# Mutating a minibinder against a CheX-like domain

The target is a chemotaxis phosphatase CheX-like domain-containing protein from Planctomycetaceae.

Target sequence: MTEPYASPSAWIIPFCDAATEVFLCMLQATCQIQSIRPPDSAPPLESITIAIDLTGTAPGRVILSVAESVADQFVERLTGFGAEGDLGLLRDIVGEVANMVAGSGKGNLPQLGFLIGTPRQLTAEEFINLSANWPLRQTATLETSFGLCLLDVSWNFQFATPSADTPLPETV

Starting binder: SRKEYKMNSLKEQIKVFQKIVKDLNPEKAIDKTDEELDKMSDKELIKLLLYLQREAFNLMIAARQ

In silico complex, binder last:
Amino acid sequence: MTEPYASPSAWIIPFCDAATEVFLCMLQATCQIQSIRPPDSAPPLESITIAIDLTGTAPGRVILSVAESVADQFVERLTGFGAEGDLGLLRDIVGEVANMVAGSGKGNLPQLGFLIGTPRQLTAEEFINLSANWPLRQTATLETSFGLCLLDVSWNFQFATPSADTPLPETV
Amino acid sequence: SRKEYKMNSLKEQIKVFQKIVKDLNPEKAIDKTDEELDKMSDKELIKLLLYLQREAFNLMIAARQ
Repeated sequence: MTEPYASPSAWIIPFCDAATEVFLCMLQATCQIQSIRPPDSAPPLESITIAIDLTGTAPGRVILSVAESVADQFVERLTGFGAEGDLGLLRDIVGEVANMVAGSGKGNLPQLGFLIGTPRQLTAEEFINLSANWPLRQTATLETSFGLCLLDVSWNFQFATPSADTPLPETV
Repeated sequence: SRKEYKMNSLKEQIKVFQKIVKDLNPEKAIDKTDEELDKMSDKELIKLLLYLQREAFNLMIAARQ
């Protein structure tokens, strides 16, 4: 058997596809992969960064990181109104978008058993600490109607027999 | 006023999403009455709306499976 599940892109593309669906269905916006990078070449996090832990037999983490201007657009598209500098609202809205991305991504990976945790804000220091021991990590830059967004997905699990039907071609 | 327009718009969106959630899974329905919504602050209305949007999206995804 080839090692398609050692390819990092096999584990992030379902969440990139999820982001595309969330942007289209809930934000009336486009979202597509610009690049996928390993962690040592990924761009820095943006000002609003939300993590969602995935627990169970396939533990992982989904991180959505966006500039404040992108989060403003999320607020406007979901509520019809501007955030008007309300940082709590901006964090809450990015958390809801991240949750929907994680939920749709779970639906794209029916062979993996994981539960979706509660969104939480993440600092750059916390990000470094959380990712230090997780070997299967990739960062996607998403080109969206609102600007660039970062989607970081990591997994901390070992498989006995990975599914051969999962891998997608790398785009970078 | 802009605030009154905002509050009315939020309440109408909440009603739309309450119906969507109820239609997809009645056990997850939230049926706030107009009187209950009128007592809520704008921050409370926004949080309810976001919750309903998330639930509606997740239920729509589950229904496609």

All structures and binding changes here come from a computational model's assessment of predicted interfaces, not from measurement.

## 1. F57S

The first mutant, F57S, is predicted to be very harmful. In the starting design, F57 on the binder's third helix rests against the target's E21, V22, M26, M100 and S104. With serine there, the model cannot place the binder reliably. A small polar side chain probably cannot cover this largely greasy patch as the ring does.

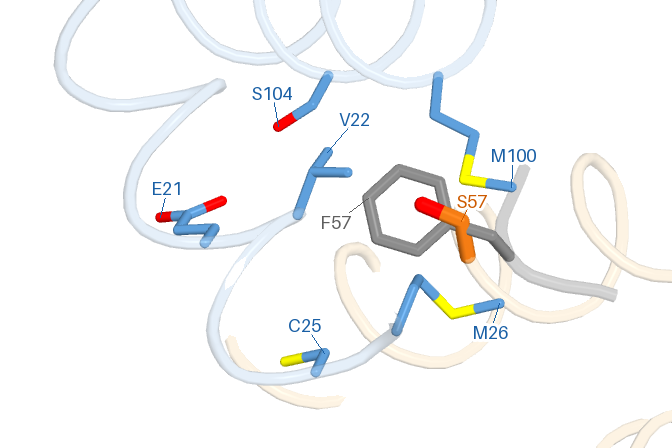
F57S beside target residues E21, V22, C25, M26, M100 and S104, with the old side chain gray, the new one orange and the target's residues blue. These views use one predicted model apiece and draw its polar contacts as dashes; some don't hold up in repeat predictions, and the text doesn't count them.

## 2. L10S

With L10S, the modelled interface deteriorates sharply. L10, on the binder's first helix, lies against F81 in a target loop, and the mutant has no dependable binding position. Leucine is a natural partner for an aromatic ring, so the lost hydrophobic contact is a likely cause.

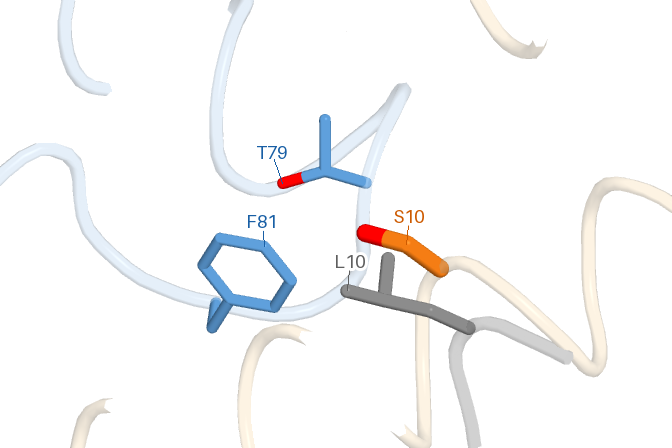
L10S with target residues T79 and F81.

## 3. Q53N

Shortening the binder's Q53 to asparagine is predicted to be harmful. The glutamine, on the third helix, touches the target's M26 and L78 and hydrogen bonds to the L78 backbone. Asparagine keeps only M26, apparently because its amide falls short.

Elsewhere, the hydrogen bond to the target's T79 backbone passes from the binder's Q13 to S9. The binder's F17 and I46 also pick up M26 and F81, respectively, without making up the loss.

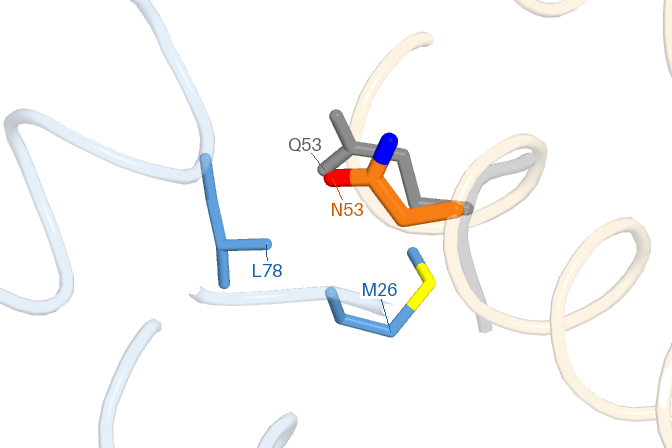
Q53N with target residues M26 and L78.

## 4. E55M

The modelled interface improves with E55M. Neither side chain at this third-helix position makes lasting contact with the target, so the contacts do not explain the gain. Methionine favors helices and removes a negative charge, which might help indirectly. This mutant becomes the running best.

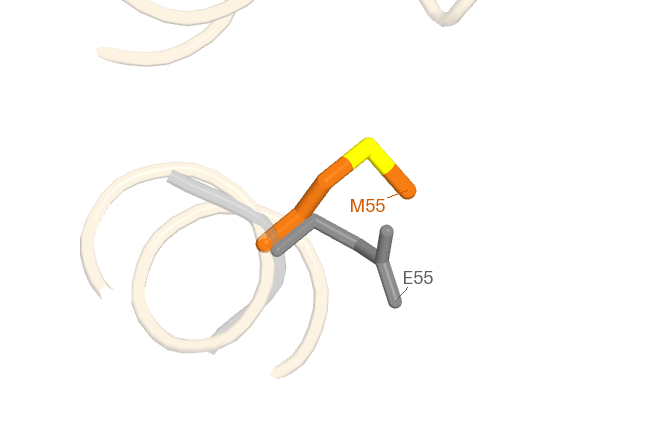
E55M, with no target residue near enough to draw.

## 5. F57L

F57L is predicted to do great harm. In the running best, the binder's ring touches the target's C25 as well as E21, V22, M26, M100 and S104. Leucine leaves the binder's placement uncertain. Since it is also hydrophobic, this suggests that the patch needs the size or flat shape of phenylalanine too.

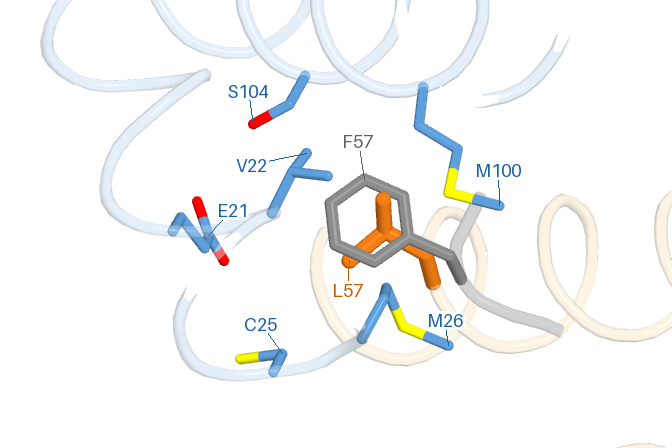
F57L with target residues E21, V22, C25, M26, M100 and S104.

## 6. R2Y

R2Y is predicted to be helpful. The binder's R2, at the start of the first helix, forms a salt bridge with the target's E84 in the starting design but has no stable partner in the running best. Tyrosine reaches the target's F81. The gain could come from that contact or simply from removing the arginine. Y2 joins M55 in the running best.

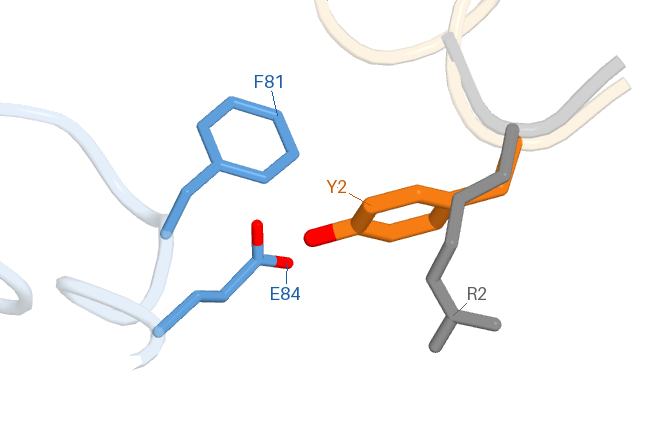
R2Y with target residues F81 and E84.

## 7. R54K

Swapping the binder's R54 for lysine makes the modelled interface deteriorate. From the third helix, arginine forms a salt bridge with the target's E96 and lies along N99 and M100. Lysine preserves the bridge and the M100 contact but loses N99. Charge seems to be only part of the job, with arginine's broad, flat tip covering surface that lysine misses.

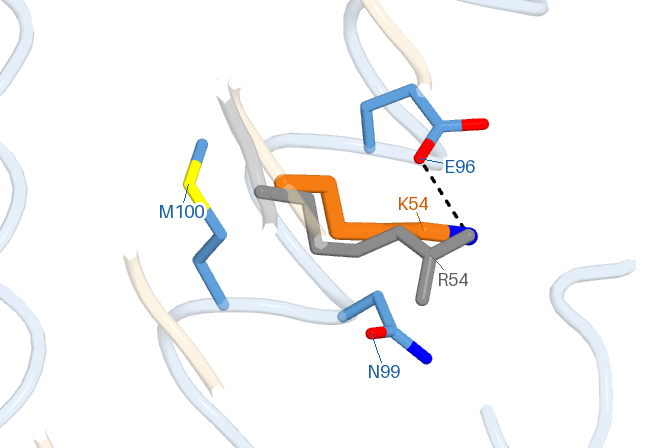
R54K with target residues E96, N99 and M100.

## 8. D42E

For D42E, the prediction is a helpful change. This position, early in the binder's third helix, has no consistent target contact before or after, and the charge is unchanged. Glutamate generally suits a helix better than aspartate, though the contacts offer no evidence for that explanation. The running best now carries Y2, E42 and M55.

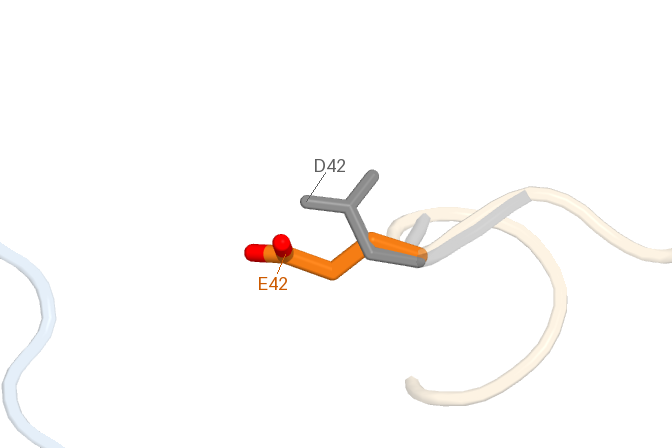
D42E, with no target residue within drawing range.

## 9. K6Y

The modelled interface deteriorates badly with K6Y. The binder's K6 sits against the target's F81 from the first helix, and so does tyrosine, so the contacts leave the drop unexplained. Perhaps a slender, flexible chain fits beside this loop better than a rigid ring.

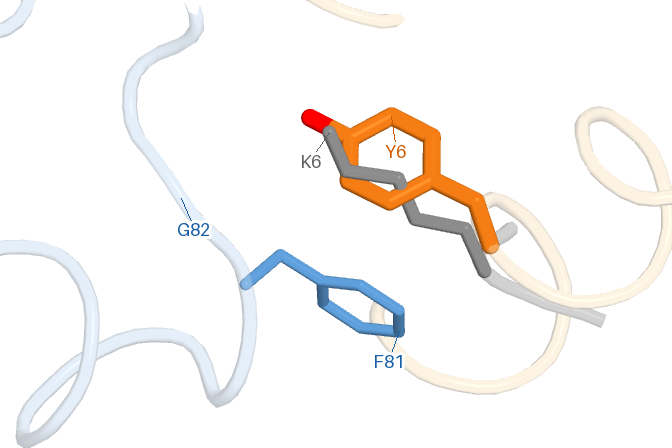
K6Y with target residues F81 and G82.

## 10. F57V

F57V is predicted to be severely harmful. Valine retains the target's C25, M26 and M100 but lets go of E21, V22 and S104. The binder's N58 gains a contact with M100, while its Q53 loses M26 and its R54 loses N99. The short side chain appears both to leave part of the patch bare and to unsettle its neighbors.

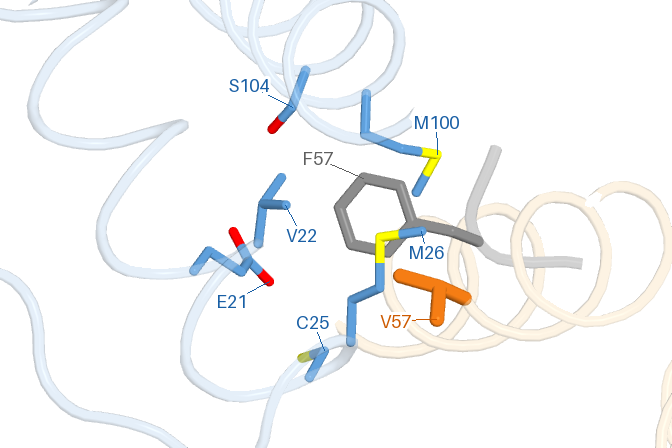
F57V with target residues E21, V22, C25, M26, M100 and S104.

## 11. K6W

Tryptophan in place of the binder's K6 is also predicted to be very harmful. It keeps lysine's contact with the target's F81 and adds T79, so touching more of the target is no guarantee of improvement. As with tyrosine, the bulk or the loss of positive charge may be responsible.

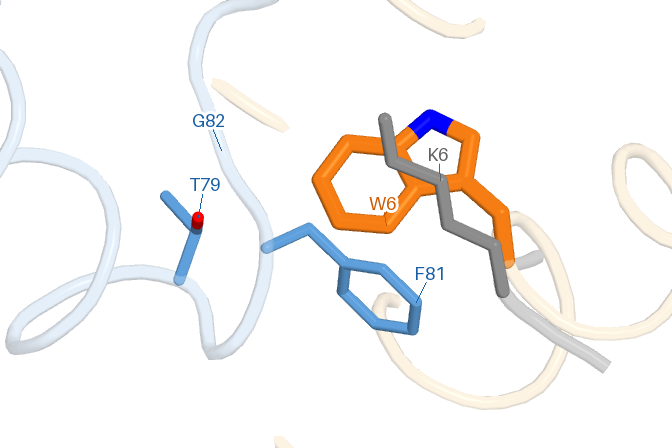
K6W with target residues T79, F81 and G82.

## 12. F57T

With F57T the modelled interface deteriorates, though less steeply than with valine. Threonine likewise holds the target's C25, M26 and M100 and gives up E21, V22 and S104. Again the binder's N58 gains M100, Q53 loses M26 and R54 loses N99. In addition, its I61 gains C25 and its L50 loses E96.

The missing ring probably accounts for the decline, but these shifts do not clearly explain why it is milder.

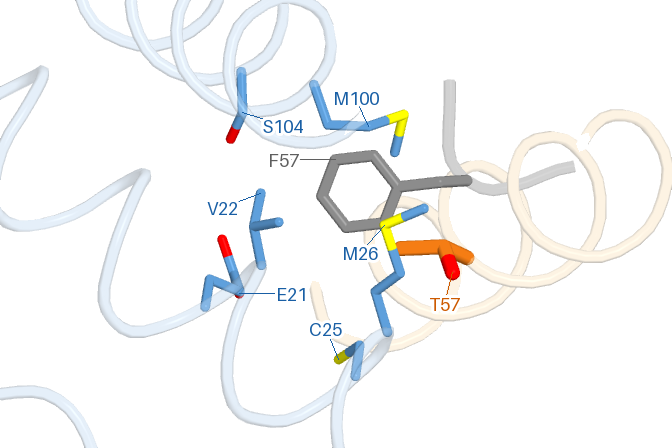
F57T with target residues E21, V22, C25, M26, M100 and S104.

## 13. Q65K

Q65K is predicted to be harmless, but no real help. The binder's last residue, just beyond the third helix, only grazes the target's G107 as glutamine. Lysine makes a hydrogen bond to the target's N108. Such a bond at a chain end may be worth little when water competes for it. The running best keeps Q65.

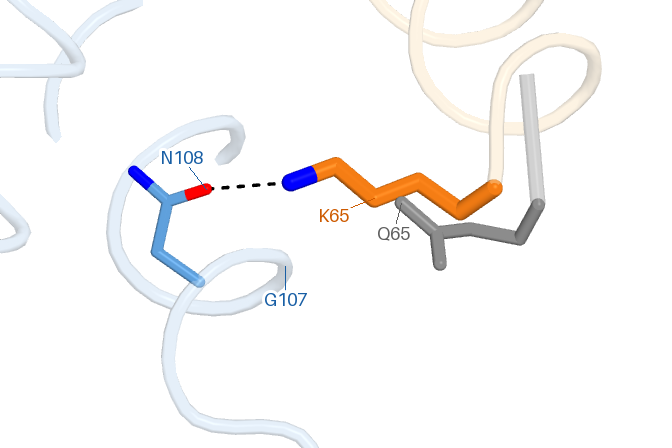
Q65K with target residues G107 and N108.

## 14. L10A

L10A makes the modelled interface deteriorate steeply. Where leucine sits firmly against the target's F81, alanine merely brushes it and T79. The binder's Y2 leaves F81 for E84 and a hydrogen bond to the G82 backbone. The T79 backbone bond moves from the binder's Q13 to S9, and its L50 loses L78.

Alanine is nonpolar and favors helices, so this result and L10S together suggest that leucine's bulk is what matters.

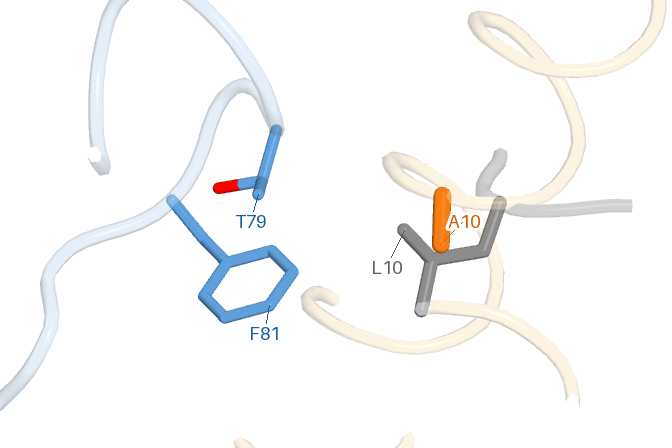
L10A with target residues T79 and F81.

## 15. Y2N

The modelled interface holds about level with Y2N. The binder's tyrosine touches the target's F81, whereas asparagine finds no regular partner. The ring contact therefore looks dispensable, and the earlier gain from R2Y may owe more to the departure of arginine. Y2 stays in the running best.

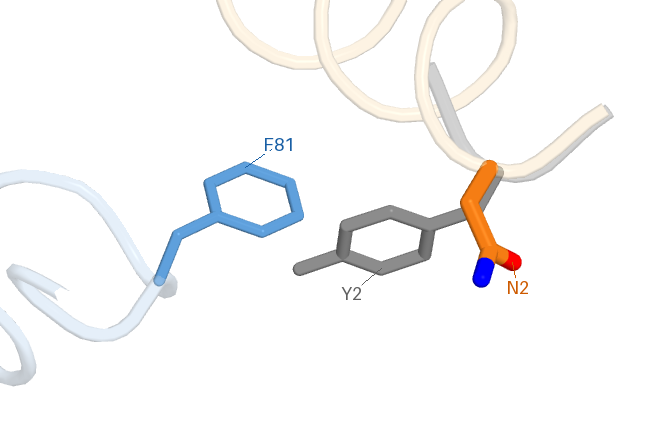
Y2N with target residue F81.

## 16. K6R

K6R is predicted to be harmful, though less so than the aromatic replacements. Arginine keeps the positive charge and the contact with the target's F81. However, the binder's Y2 and S9 both lose F81, while its F17 gains M26. Charge alone is evidently insufficient, and all the replacements here are consistent with a spot that prefers lysine's narrow shape.

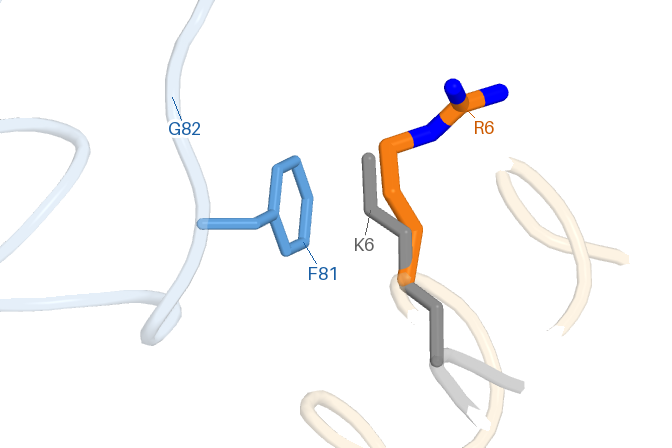
K6R with target residues F81 and G82.

## 17. F57S

Made this time on the running best, F57S is again predicted to be very harmful. The model now places the binder, but serine touches only the target's M26 and M100, losing E21, V22, C25 and S104. The binder's I61 picks up S104. The mutations carried forward do not appear to have reduced the need for the ring.

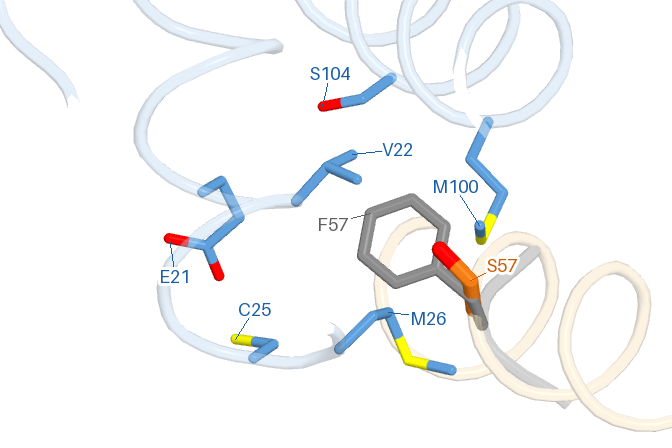
F57S on the running best, with target residues E21, V22, C25, M26, M100 and S104.

## What this target wants

The best design overall carries R2Y, D42E and E55M. Its interface is modelled with confidence and is predicted to be far better than the starting one.

Final binder: SYKEYKMNSLKEQIKVFQKIVKDLNPEKAIDKTDEELDKMSEKELIKLLLYLQRMAFNLMIAARQ

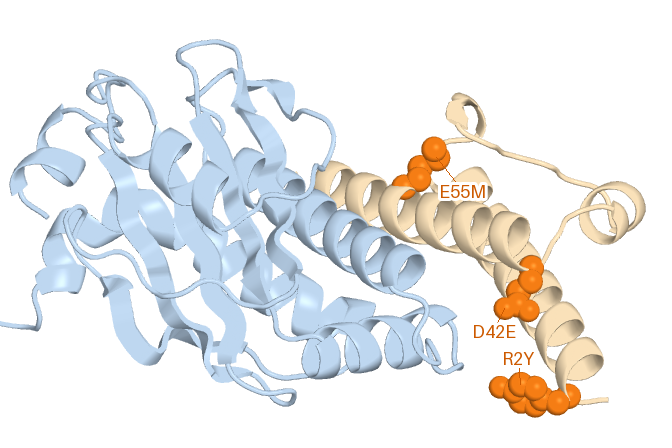
The whole final complex, with the target pale blue, the binder pale orange and the side chains that differ from the start as orange spheres.

On the binder's third helix, the predictions favor phenylalanine at 57, spread over the target's patch around V22, M26 and M100. They favor glutamine at 53, long enough to reach the L78 backbone, and arginine at 54, pairing with E96 while covering N99. The binder's I46, L50 and I61 add nonpolar contacts and R64 forms a salt bridge with the target's E21, but these positions are untested.

The binder's first helix gathers around the target's F81, where the predictions favor a sizeable hydrophobic residue, leucine, at 10 and a slim lysine at 6. The binder's Y5 and S9 also touch that ring and Q13 bonds to the T79 backbone, all untested as well.

The changes to avoid are smaller side chains at binder positions 10, 53 and 57, bulkier ones at 6, and lysine at 54. The predicted gains come from positions with no stable target contact at the time they are changed: glutamate at 42, methionine at 55, and tyrosine at 2, where asparagine does about as well.